# Design review of an antibody Fv against a Leptospiraceae anti-sigma factor antagonist

The target was an anti-sigma factor antagonist from Leptospiraceae, or possibly one domain of it.

Target sequence: MVIRETSSNQVVVITIEGEVDLYNAKELKDILDDKMRKHQYEIVVNLEKVPFMDSSGIGTLVTAMYKLKKYHGNLKVCSVHGSVAKVFKMTGMESHLEVFDTEEMAVQSLISERNSHSD

Starting design: VH: EVQLVESGGGLVQPGGSLRLSCAASGFDDDFKVMHWVRQAPGKGLEWVASIWIEIGFGYYADSVKGRFTISADTSKNTAYLQMNSLRAEDTAVYYCARIEPDRKRRTGNIYWGQGTLVTVSS VL: DIQMTQSPSSLSASVGDRVTITCRASQSTYGYEAWYQQKPGKAPKLLIYSASNLASGVPSRFSGSRSGTDFTLTISSLQPEDFATYYCQQFLASPFSGSTFGQGTKVEIK

This is the structural model for those sequences.
């Protein structure tokens, strides 16, 4: 699993390449926890290059989202496809995580949420 | 050392209620999912429910949905299974289980408690 | 619901035999399949996870494989401590989905 970080309008974008499973999900968890420690509470996780994700990967994302909400932030997911998309749909994951077709849509959604809290 | 200890089993009449506990110790805090699995006398294994302890989210087998509730108390590192509207077919040994990965070796083990017997009988 | 049909329900074998147990899922799971060993009066022990990965501390004579919806547990050379009941289990890749165990296979001494 390879993880890359970028920023877009003060939103952290975490791009994952490779499978996420029980054995490597800790790497993802540690990065997400590091963002929270650095007061970066608006996160998009891009899954375009993730061909497989198990319950530990999904659980890592959901746990991070609930933690970020305690800091008035959020975690959103984009570019889910293949078997990961089928698992997300079958498990009703959309009731827990907002999923977007593109990174740009996910980033814009977080910016929109930020602006409505400013009002 | 990793340890899981179930408690709360016993004899109960049909329609009654019982609460099982699973106390965990020695586990890594990075991933906390606890499972309940049951085994009726002379029968095979049946998954019952799971909980993501950090967020309190539970999921259930169809055979127990609406009757059983899984929960956790993170301050005590303990998961609970509240069993309501018990039926004769709920008679089983109930195990809690948790996976502990060995990321260094890219292997894993599942730890099981000793089991606690629930008997639903008139 | 996804059903796991395990076969055979029992078998008799001698020490040193190659033993094969199969499970068939009623539909594609997109998830994990696991194998467990259970001895009388004991909790189940994980042997294989994700269809083919050997669990910690499990001897290398145990192996698992997948072909479509068919999952196989193989014991390459049966040992005296391997006489037990074996279960397959399937998960989807999330605890939010259902899970099912096979009915079990009892491996007995011939």
């Amino acid at each position: 699993m390879v993880i890359r970080e970028t920023s877009s309008n003060q939103v952290v974008v975490i791009t994952i390449e490779g499978e996420v499973d029980l054995y490597n999900a800790k790497e993802l968890k540690d990065i997400l926890d590091d963002k929270m420690r650095k007061h970066q509470y608006e996160i998009v996780v891009n899954l375009e290059k993730v061909p497989f994700m198990d319950s530990s990967g999904i659980g890592t994302l959901v746990t991070a989202m609930y933690k970020l909400k305690k800091y008035h932030g959020n975690l959103k997911v984009c570019s889910v496809h293949g078997s990961v998309a089928k698992v997300f749909k079958m498990t009703g994951m959309e009731s827990h995580l907002e999923v977007f077709d593109t990174e740009e849509m996910a980033v814009q959604s977080l910016i929109s949420e930020r602006n409505s809290h400013s009002d | 050392e990793v340890q899981l200890v179930e408690s709360g089993g016993g004899l109960v009449q049909p329609g009654g209620s019982l609460r099982l506990s699973c106390a965990a110790s020695g586990f890594d805090d990075d991933f906390k999912v606890m499972h309940w699995v049951r085994q009726a006398p002379g029968k095979g294994l049946e998954w019952v429910a799971s909980i993501w302890i950090e967020i309190g989210f539970g999921y259930y087998a169809d055979s127990v949905k609406g009757r059983f509730t899984i929960s956790a108390d993170t301050s005590k590192n303990t998961a609970y299974l509240q069993m309501n509207s018990l039926r004769a077919e709920d008679t089983a040994v109930y195990y809690c289980a948790r996976i502990e990965p060995d990321r260094k070796r890219r292997t894993g083990n599942i730890y099981w408690g000793q089991g606690t017997l629930v008997t639903v009988s008139s | 619901d996804i059903q796991m049909t395990q076969s055979p329900s029992s078998l008799s074998a001698s020490v040193g035999d190659r033993v094969t147990i199969t499970c068939r899922a009623s539909q594609s799971t997109y998830g994990y399949e696991a194998w467990y060993q259970q001895k009388p009066g004991k909790a189940p022990k994980l042997l294989i996870y994700s269809a083919s990965n050997l669990a910690s501390g499990v001897p290398s004579r145990f192996s698992g494989s997948r072909s479509g919806t068919d999952f196989t547990l193989t014991i390459s050379s049966l040992q005296p401590e391997d006489f037990a009941t074996y279960y397959c289990q399937q998960f989807l890749a999330s605890p939010f989905s259902g899970s099912t165990f096979g009915q079990g296979t009892k491996v007995e001494i011939k």

The site on the target combined loop residues, including D21, L22, Y23, F52 and D54, with helical surfaces around K26, S55 to K67, and V87 to H96. Numbering ran sequentially along each chain and did not follow an antibody scheme. All structures and binding outcomes here were computed predictions, not measurements. Each candidate was made from, and compared with, the best design so far, called the working design.

1. Heavy-chain I99T and R106D were combined with light-chain A93S. I99 had rested on target L22, R106 had formed a salt bridge with target D21, and A93 had touched target D54 and V87 while sharing a backbone hydrogen bond with target S55. The set was predicted to destabilize the complex greatly, and no reliable pose emerged. An aspartate facing target D21 may have turned attraction into repulsion.

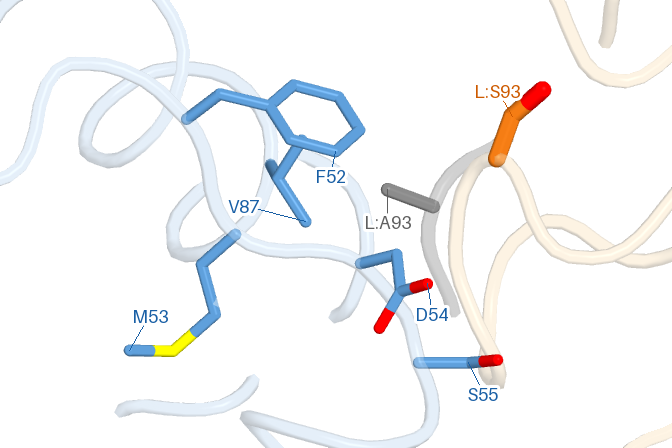
Light-chain A93S is shown near target D54, S55 and V87, with the old side chain gray, the new one orange and target residues blue. Here and below, any dashes link polar atoms that lie close in one sampled model; some don't hold up in repeat predictions, and the text doesn't count them.

2. Light-chain A93S, at the residue beside target D54, S55 and V87, was paired with heavy-chain W52N, where tryptophan had lain against target I58 and G59. Destabilization was predicted, and the binder could not be placed with confidence. A small, polar asparagine probably covered that helix poorly, though the serine could also have contributed.

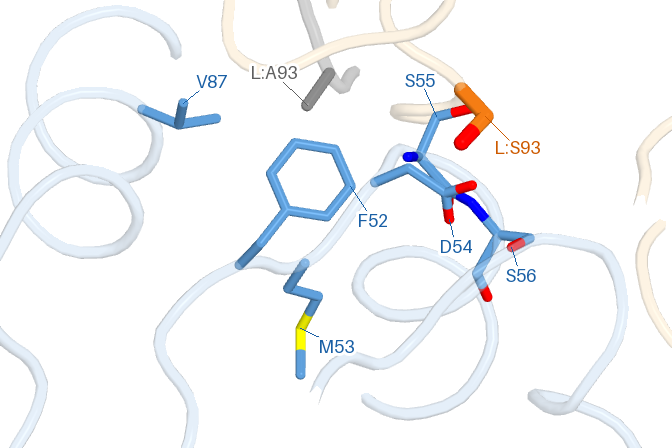
Light-chain A93S is overlaid on the working design's pose beside target D54, S55 and V87.

3. Heavy-chain W52F came with light-chain L92Y and S94K. The tryptophan had covered target I58 and G59, the leucine target M90, and the serine target T91. The complex was predicted to be far less stable. With no dependable pose, one possible explanation was that a long, charged lysine fitted badly among the largely nonpolar residues around target T91.

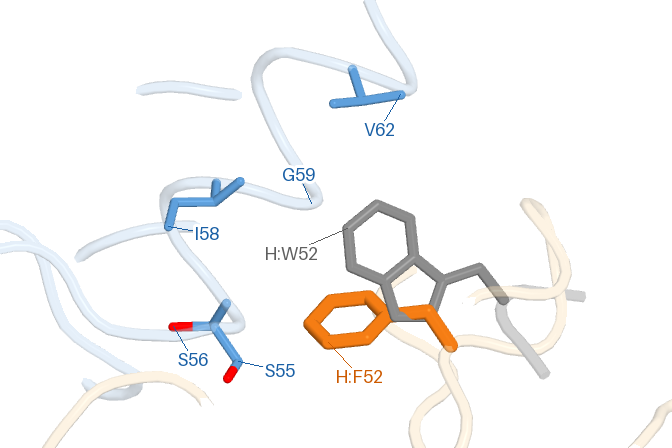
Heavy-chain W52F appears with target I58, G59 and V62.

4. Heavy-chain I55D and R103G accompanied light-chain L92G. I55 had contacted target T63, R103 target Y23 and K26, and L92 target M90. These substitutions were predicted to destabilize the complex severely and left its arrangement uncertain. Two glycines and a short acid plausibly removed packing from several parts of the site at once.

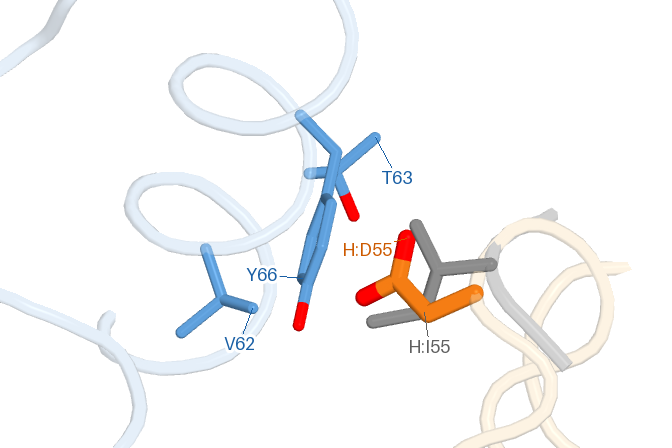
Heavy-chain I55D is overlaid on the working design's pose near target V62, T63 and Y66.

5. Heavy-chain P101R and G108Q and light-chain Y49F all altered neighbors of target Y23. P101 had leaned on it and on target L22, G108 had hydrogen-bonded to it through the backbone, and framework Y49 had touched it. The prediction was a less stable complex, without a trustworthy pose. Replacing proline and glycine may have changed the shape of CDR-H3.

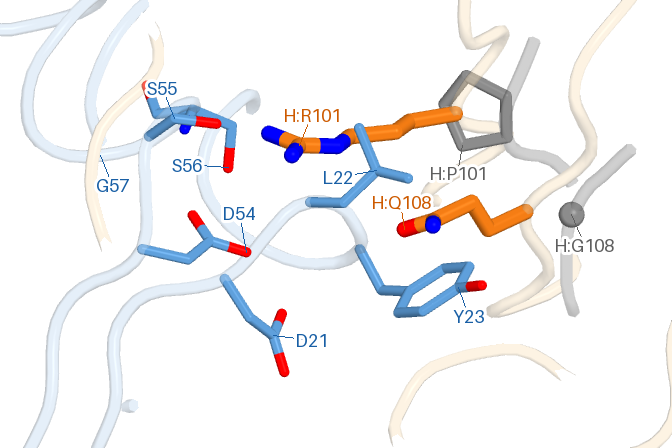
Heavy-chain P101R and G108Q are overlaid on the working design's pose around target D21, L22 and Y23.

6. Heavy-chain F31N joined light-chain G31K and L92Y. F31 had grazed target S56, G31 had made no lasting contact, and L92 had met target M90. Together they were predicted to stabilize the complex, and this candidate replaced the starting sequence as the working design. Light-chain K31 formed a salt bridge with target E19 and lay against target F52, light-chain Y92 stayed on target M90, and heavy-chain N31 remained marginal. Heavy-chain F57 and R106 also gained contacts with target M93 and Y23, respectively. The lysine plausibly helped by offering both a complementary charge and a hydrocarbon stem, but it was not tested alone.

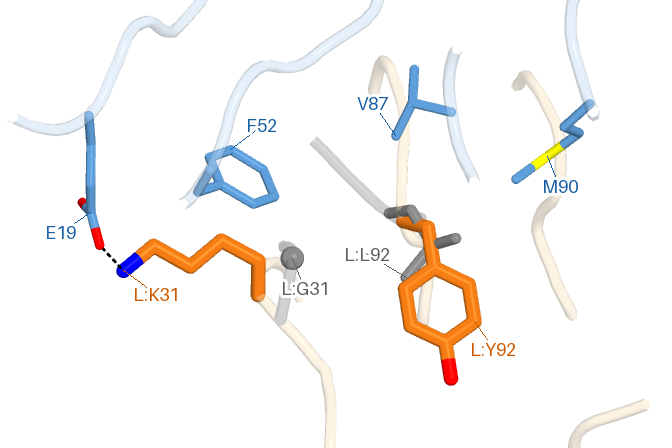
Light-chain L92Y and G31K are shown with target E19, F52 and M90, with the old binder laid onto the new pose.

7. The heavy chain received I55F, D102W and G108E. I55 had nestled against target V62, T63 and Y66, while the other two had only brushed target Y23. A large destabilization was predicted, with no credible pose. All three replacements were bulkier, so crowding was a possible cause.

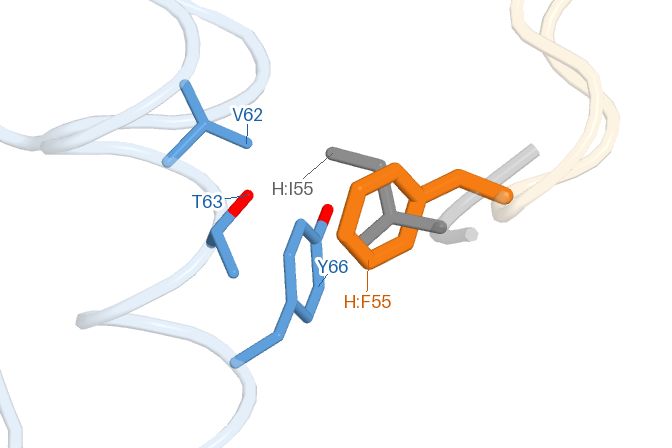
Heavy-chain I55F is drawn beside target V62, T63 and Y66.

8. Heavy-chain R106F and light-chain K31I exchanged two basic residues for hydrophobic ones. The arginine had paired with target D21 and touched target Y23; the lysine had paired with target E19 and touched target F52. The exchange was predicted to destabilize the complex sharply. New contacts could not be assigned, but neither replacement could form a salt bridge, suggesting that at least one charge pair mattered.

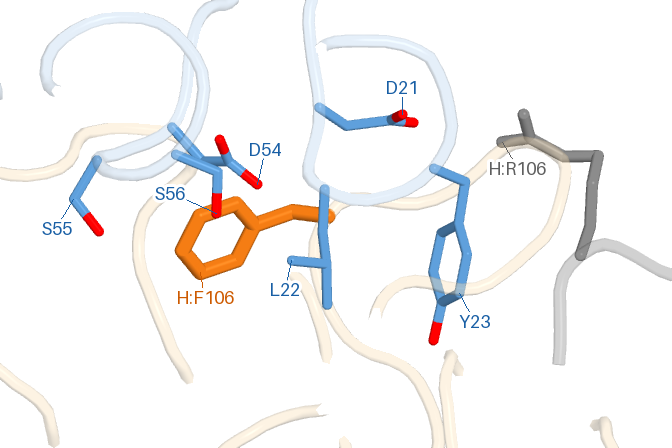
Heavy-chain R106F is overlaid on the working design's pose near target D21 and Y23.

9. Heavy-chain N31S and R103L were tried with light-chain G98S. R103 had hydrogen-bonded to the target L22 backbone and lain along target Y23 and K26. N31 had skimmed target L22 and S56, and G98 had lacked a steady partner. Predicted stability fell steeply, and the pose was unresolved. Leucine's inability to make a side-chain hydrogen bond may have contributed.

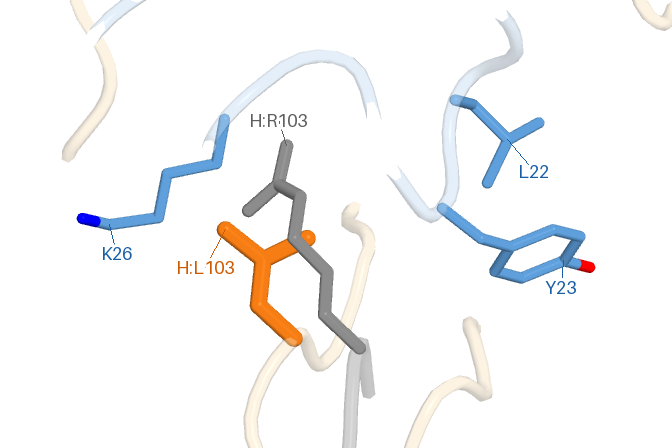
Heavy-chain R103L appears with target L22, Y23 and K26.

10. Heavy-chain R103E was combined with light-chain Y32R and G98Y. R103 had engaged target L22, Y23 and K26, Y32 had touched target D21 and F52, and G98 had made no persistent contact. The combination was predicted to destabilize the complex. In a shifted pose, heavy-chain E103 kept only target K26, and light-chain Y98 packed against target M90 and hydrogen-bonded to its backbone. Light-chain R32 touched target F52 and bridged to target E19, but light-chain K31 lost its own bridge, and heavy-chain F57 left target M93. The arginine thus seemed merely to take over an existing charge pair while other contacts were lost.

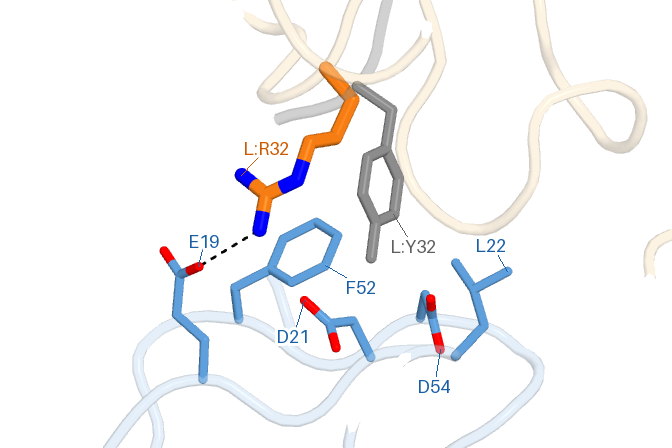
Light-chain Y32R is shown among target E19, D21 and F52.

11. This candidate carried heavy-chain W52N, F57L and R103S. W52 had contacted target S55, G59 and M93, F57 target M93 and H96, and R103 target L22, Y23 and K26. It was predicted to destabilize the complex greatly and gave no reliable pose. Removing two aromatic rings from CDR-H2 may have left too little nonpolar surface against the helices, with asparagine again a suspect.

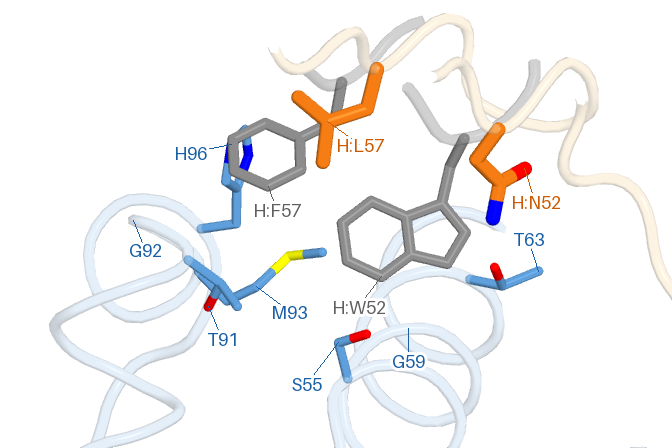
Heavy-chain F57L and W52N are drawn with target S55, G59, M93 and H96.

12. Light-chain A93L, P95A and S99W all fell in CDR-L3. A93 had only just reached target D54 and S55, and the others had no steady contact. Stabilization was predicted, and all three were carried forward. The pose shifted, with light-chain L93 spanning target D54, S55, V87, M90 and T91. Light-chain A95 grazed target S55, while light-chain W99 found no lasting partner. Heavy-chain F57 gained target Y66, and heavy-chain W52 lost target S55 and M93. Leucine probably filled a nonpolar patch better, although losing the proline could also have let the loop settle differently.

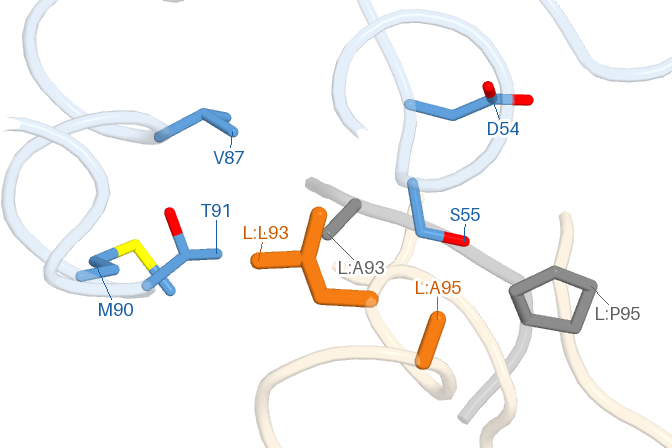
Light-chain A93L and P95A appear beside target S55, V87, M90 and T91.

13. Heavy-chain W52M was paired with light-chain T29I. W52 had rested on target G59 and hydrogen-bonded to target T63, whereas T29 had no regular contact. The pair was predicted to stabilize the complex and entered the working design. Heavy-chain M52 still covered target G59, light-chain I29 remained unengaged, and heavy-chain E54 gained a salt bridge with target K29. Flexible methionine may have preserved nonpolar contact while letting CDR-H2 adjust, but its effect was not isolated.

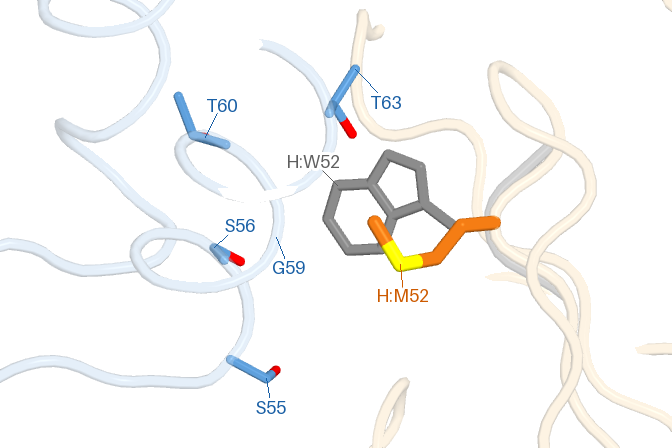
Heavy-chain W52M is shown next to target G59 and T63.

14. The light chain received Y30I, Y32K and A95Y. Both tyrosines had pressed against target F52, Y32 had also touched and hydrogen-bonded to target D54, and A95 had brushed target S55. A much less stable complex was predicted. Light-chain I30 and K32 held no steady contacts, and heavy-chain T107 lost a backbone hydrogen bond to target Y23. Light-chain Y95 reached target S55 and S56, which apparently did not make up for the lost aromatic packing.

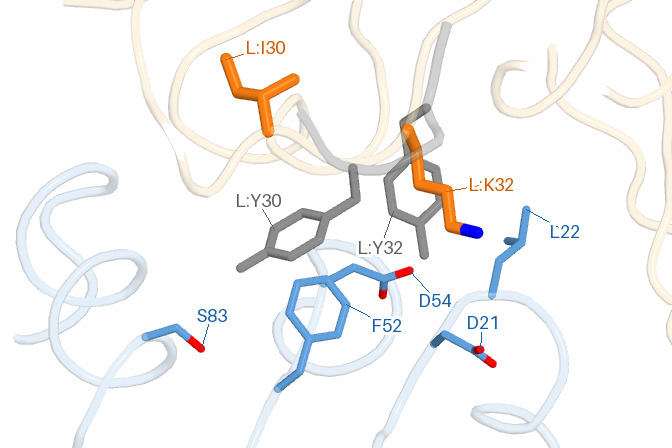
Light-chain Y32K and Y30I are drawn near target F52 and D54.

15. Light-chain Y49V and S50T changed two residues that had lightly touched target Y23, with Y49 also skimming target L22. Predicted stability was essentially unchanged, so the working design was kept. Light-chain V49 lost contact, light-chain T50 stayed marginal, and heavy-chain R106 lost its salt bridge with target D21. The substituted positions seemed peripheral, but the contacts did not explain why losing the bridge cost so little.

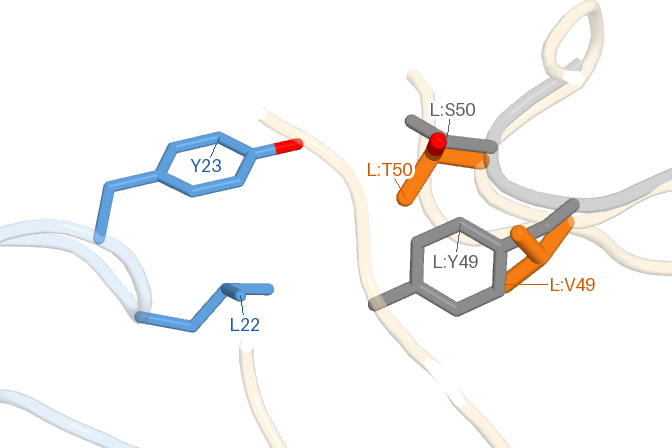
Light-chain Y49V and S50T appear with target L22 and Y23.

16. Heavy-chain F57L and R103S were joined by light-chain S97G. F57 had lain against target Y66 and H96, R103 against target Y23, and S97 had no stable contact. The substitutions were predicted to stabilize the complex and were adopted. Heavy-chain L57 and S103 kept those contacts, and the serine added a hydrogen bond to the target Y23 backbone. Light-chain S94 and A95 gained backbone hydrogen bonds to target S55, and light-chain Y92 regained target M90. Losses included heavy-chain M52 on target G59 and light-chain Y32 on target F52. Glycine may have let CDR-L3 approach more closely. Both heavy-chain substitutions had appeared in candidate 11, suggesting that W52N or the earlier background accounted for that result.

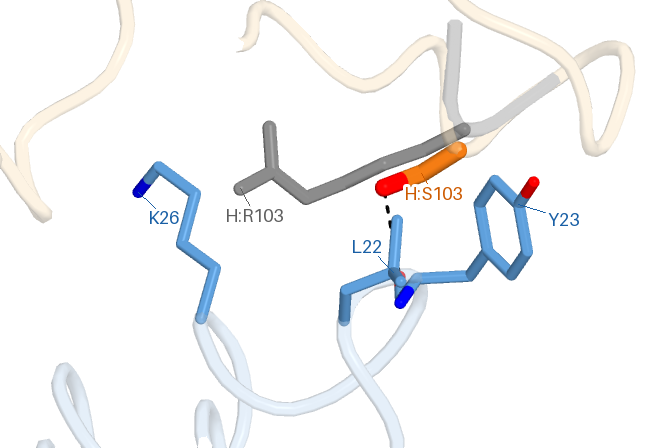
Heavy-chain R103S is shown beside target L22, Y23 and K26.

17. Heavy-chain L57F came with light-chain A95G and F96Y. L57 had touched target Y66 and H96, A95 had packed and hydrogen-bonded at target S55, and F96 had sat among target S55, I58, G59, V62, T91 and M93. The candidate was predicted to destabilize the complex strongly. Heavy-chain F57 kept the same partners, but light-chain G95 disengaged and light-chain Y96 lost target I58, V62 and T91. Heavy-chain E54 lost its bridge to target K29, and heavy-chain S103 its hydrogen bond. The tyrosine hydroxyl may have suited the nonpolar pocket poorly, and the glycine may have loosened the loop.

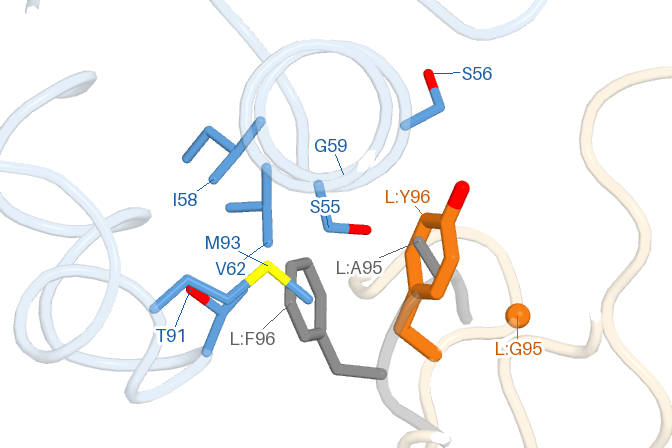
Light-chain F96Y and A95G are drawn with target S55, I58, V62, T91 and M93.

Candidate 16 was the best overall, with a confidently modelled interface and a complex predicted to be far more stable than the starting one. It carried heavy-chain F31N, W52M, F57L and R103S, and light-chain T29I, G31K, L92Y, A93L, P95A, S97G and S99W.

Final design: VH: EVQLVESGGGLVQPGGSLRLSCAASGFDDDNKVMHWVRQAPGKGLEWVASIMIEIGLGYYADSVKGRFTISADTSKNTAYLQMNSLRAEDTAVYYCARIEPDSKRRTGNIYWGQGTLVTVSS VL: DIQMTQSPSSLSASVGDRVTITCRASQSIYKYEAWYQQKPGKAPKLLIYSASNLASGVPSRFSGSRSGTDFTLTISSLQPEDFATYYCQQFYLSAFGGWTFGQGTKVEIK

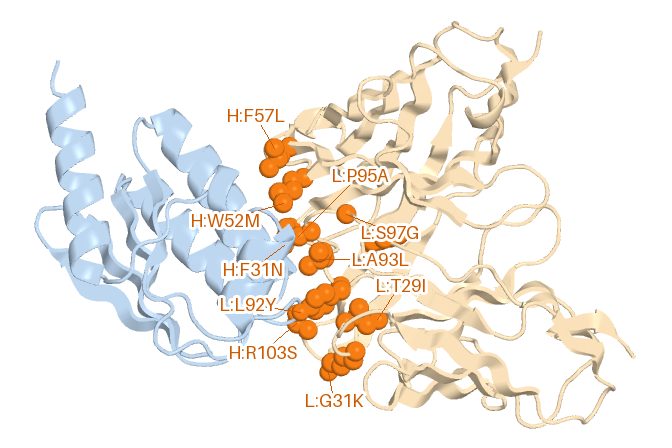
The whole final complex is shown with the target pale blue, the binder pale orange and side chains that differ from the start as orange spheres.

Because substitutions always came in groups, preferences at single positions remained inferences. On the light chain, the predictions favored a hydrophobic CDR-L3, with F96 among target I58, V62 and M93, Y92 and L93 on target M90, and a backbone able to hydrogen-bond to target S55, with alanine at position 95. They also favored light-chain tyrosines 30 and 32 beside target F52 and D54. Light-chain K31 was retained, although its bridge to target E19 was not among the final contacts.

On the heavy chain, the predictions favored moderately sized nonpolar residues in CDR-H2: methionine at 52, and I55 and L57 along target V62, T63, Y66 and H96. Heavy-chain P101, a small hydrogen-bonding S103 and R106 surrounded target Y23. Complementary charges completed the interface, with heavy-chain D30 facing target K26, heavy-chain E54 facing target K29 and K67, and heavy-chain R106 facing target D21.

The predictions disfavored heavy-chain combinations with asparagine at 52, aspartate or phenylalanine at 55, loss of arginine at 106, or a long side chain at 108. On the light chain, they disfavored those with a basic residue at 32, serine at 93, or a hydroxyl added to the ring at 96.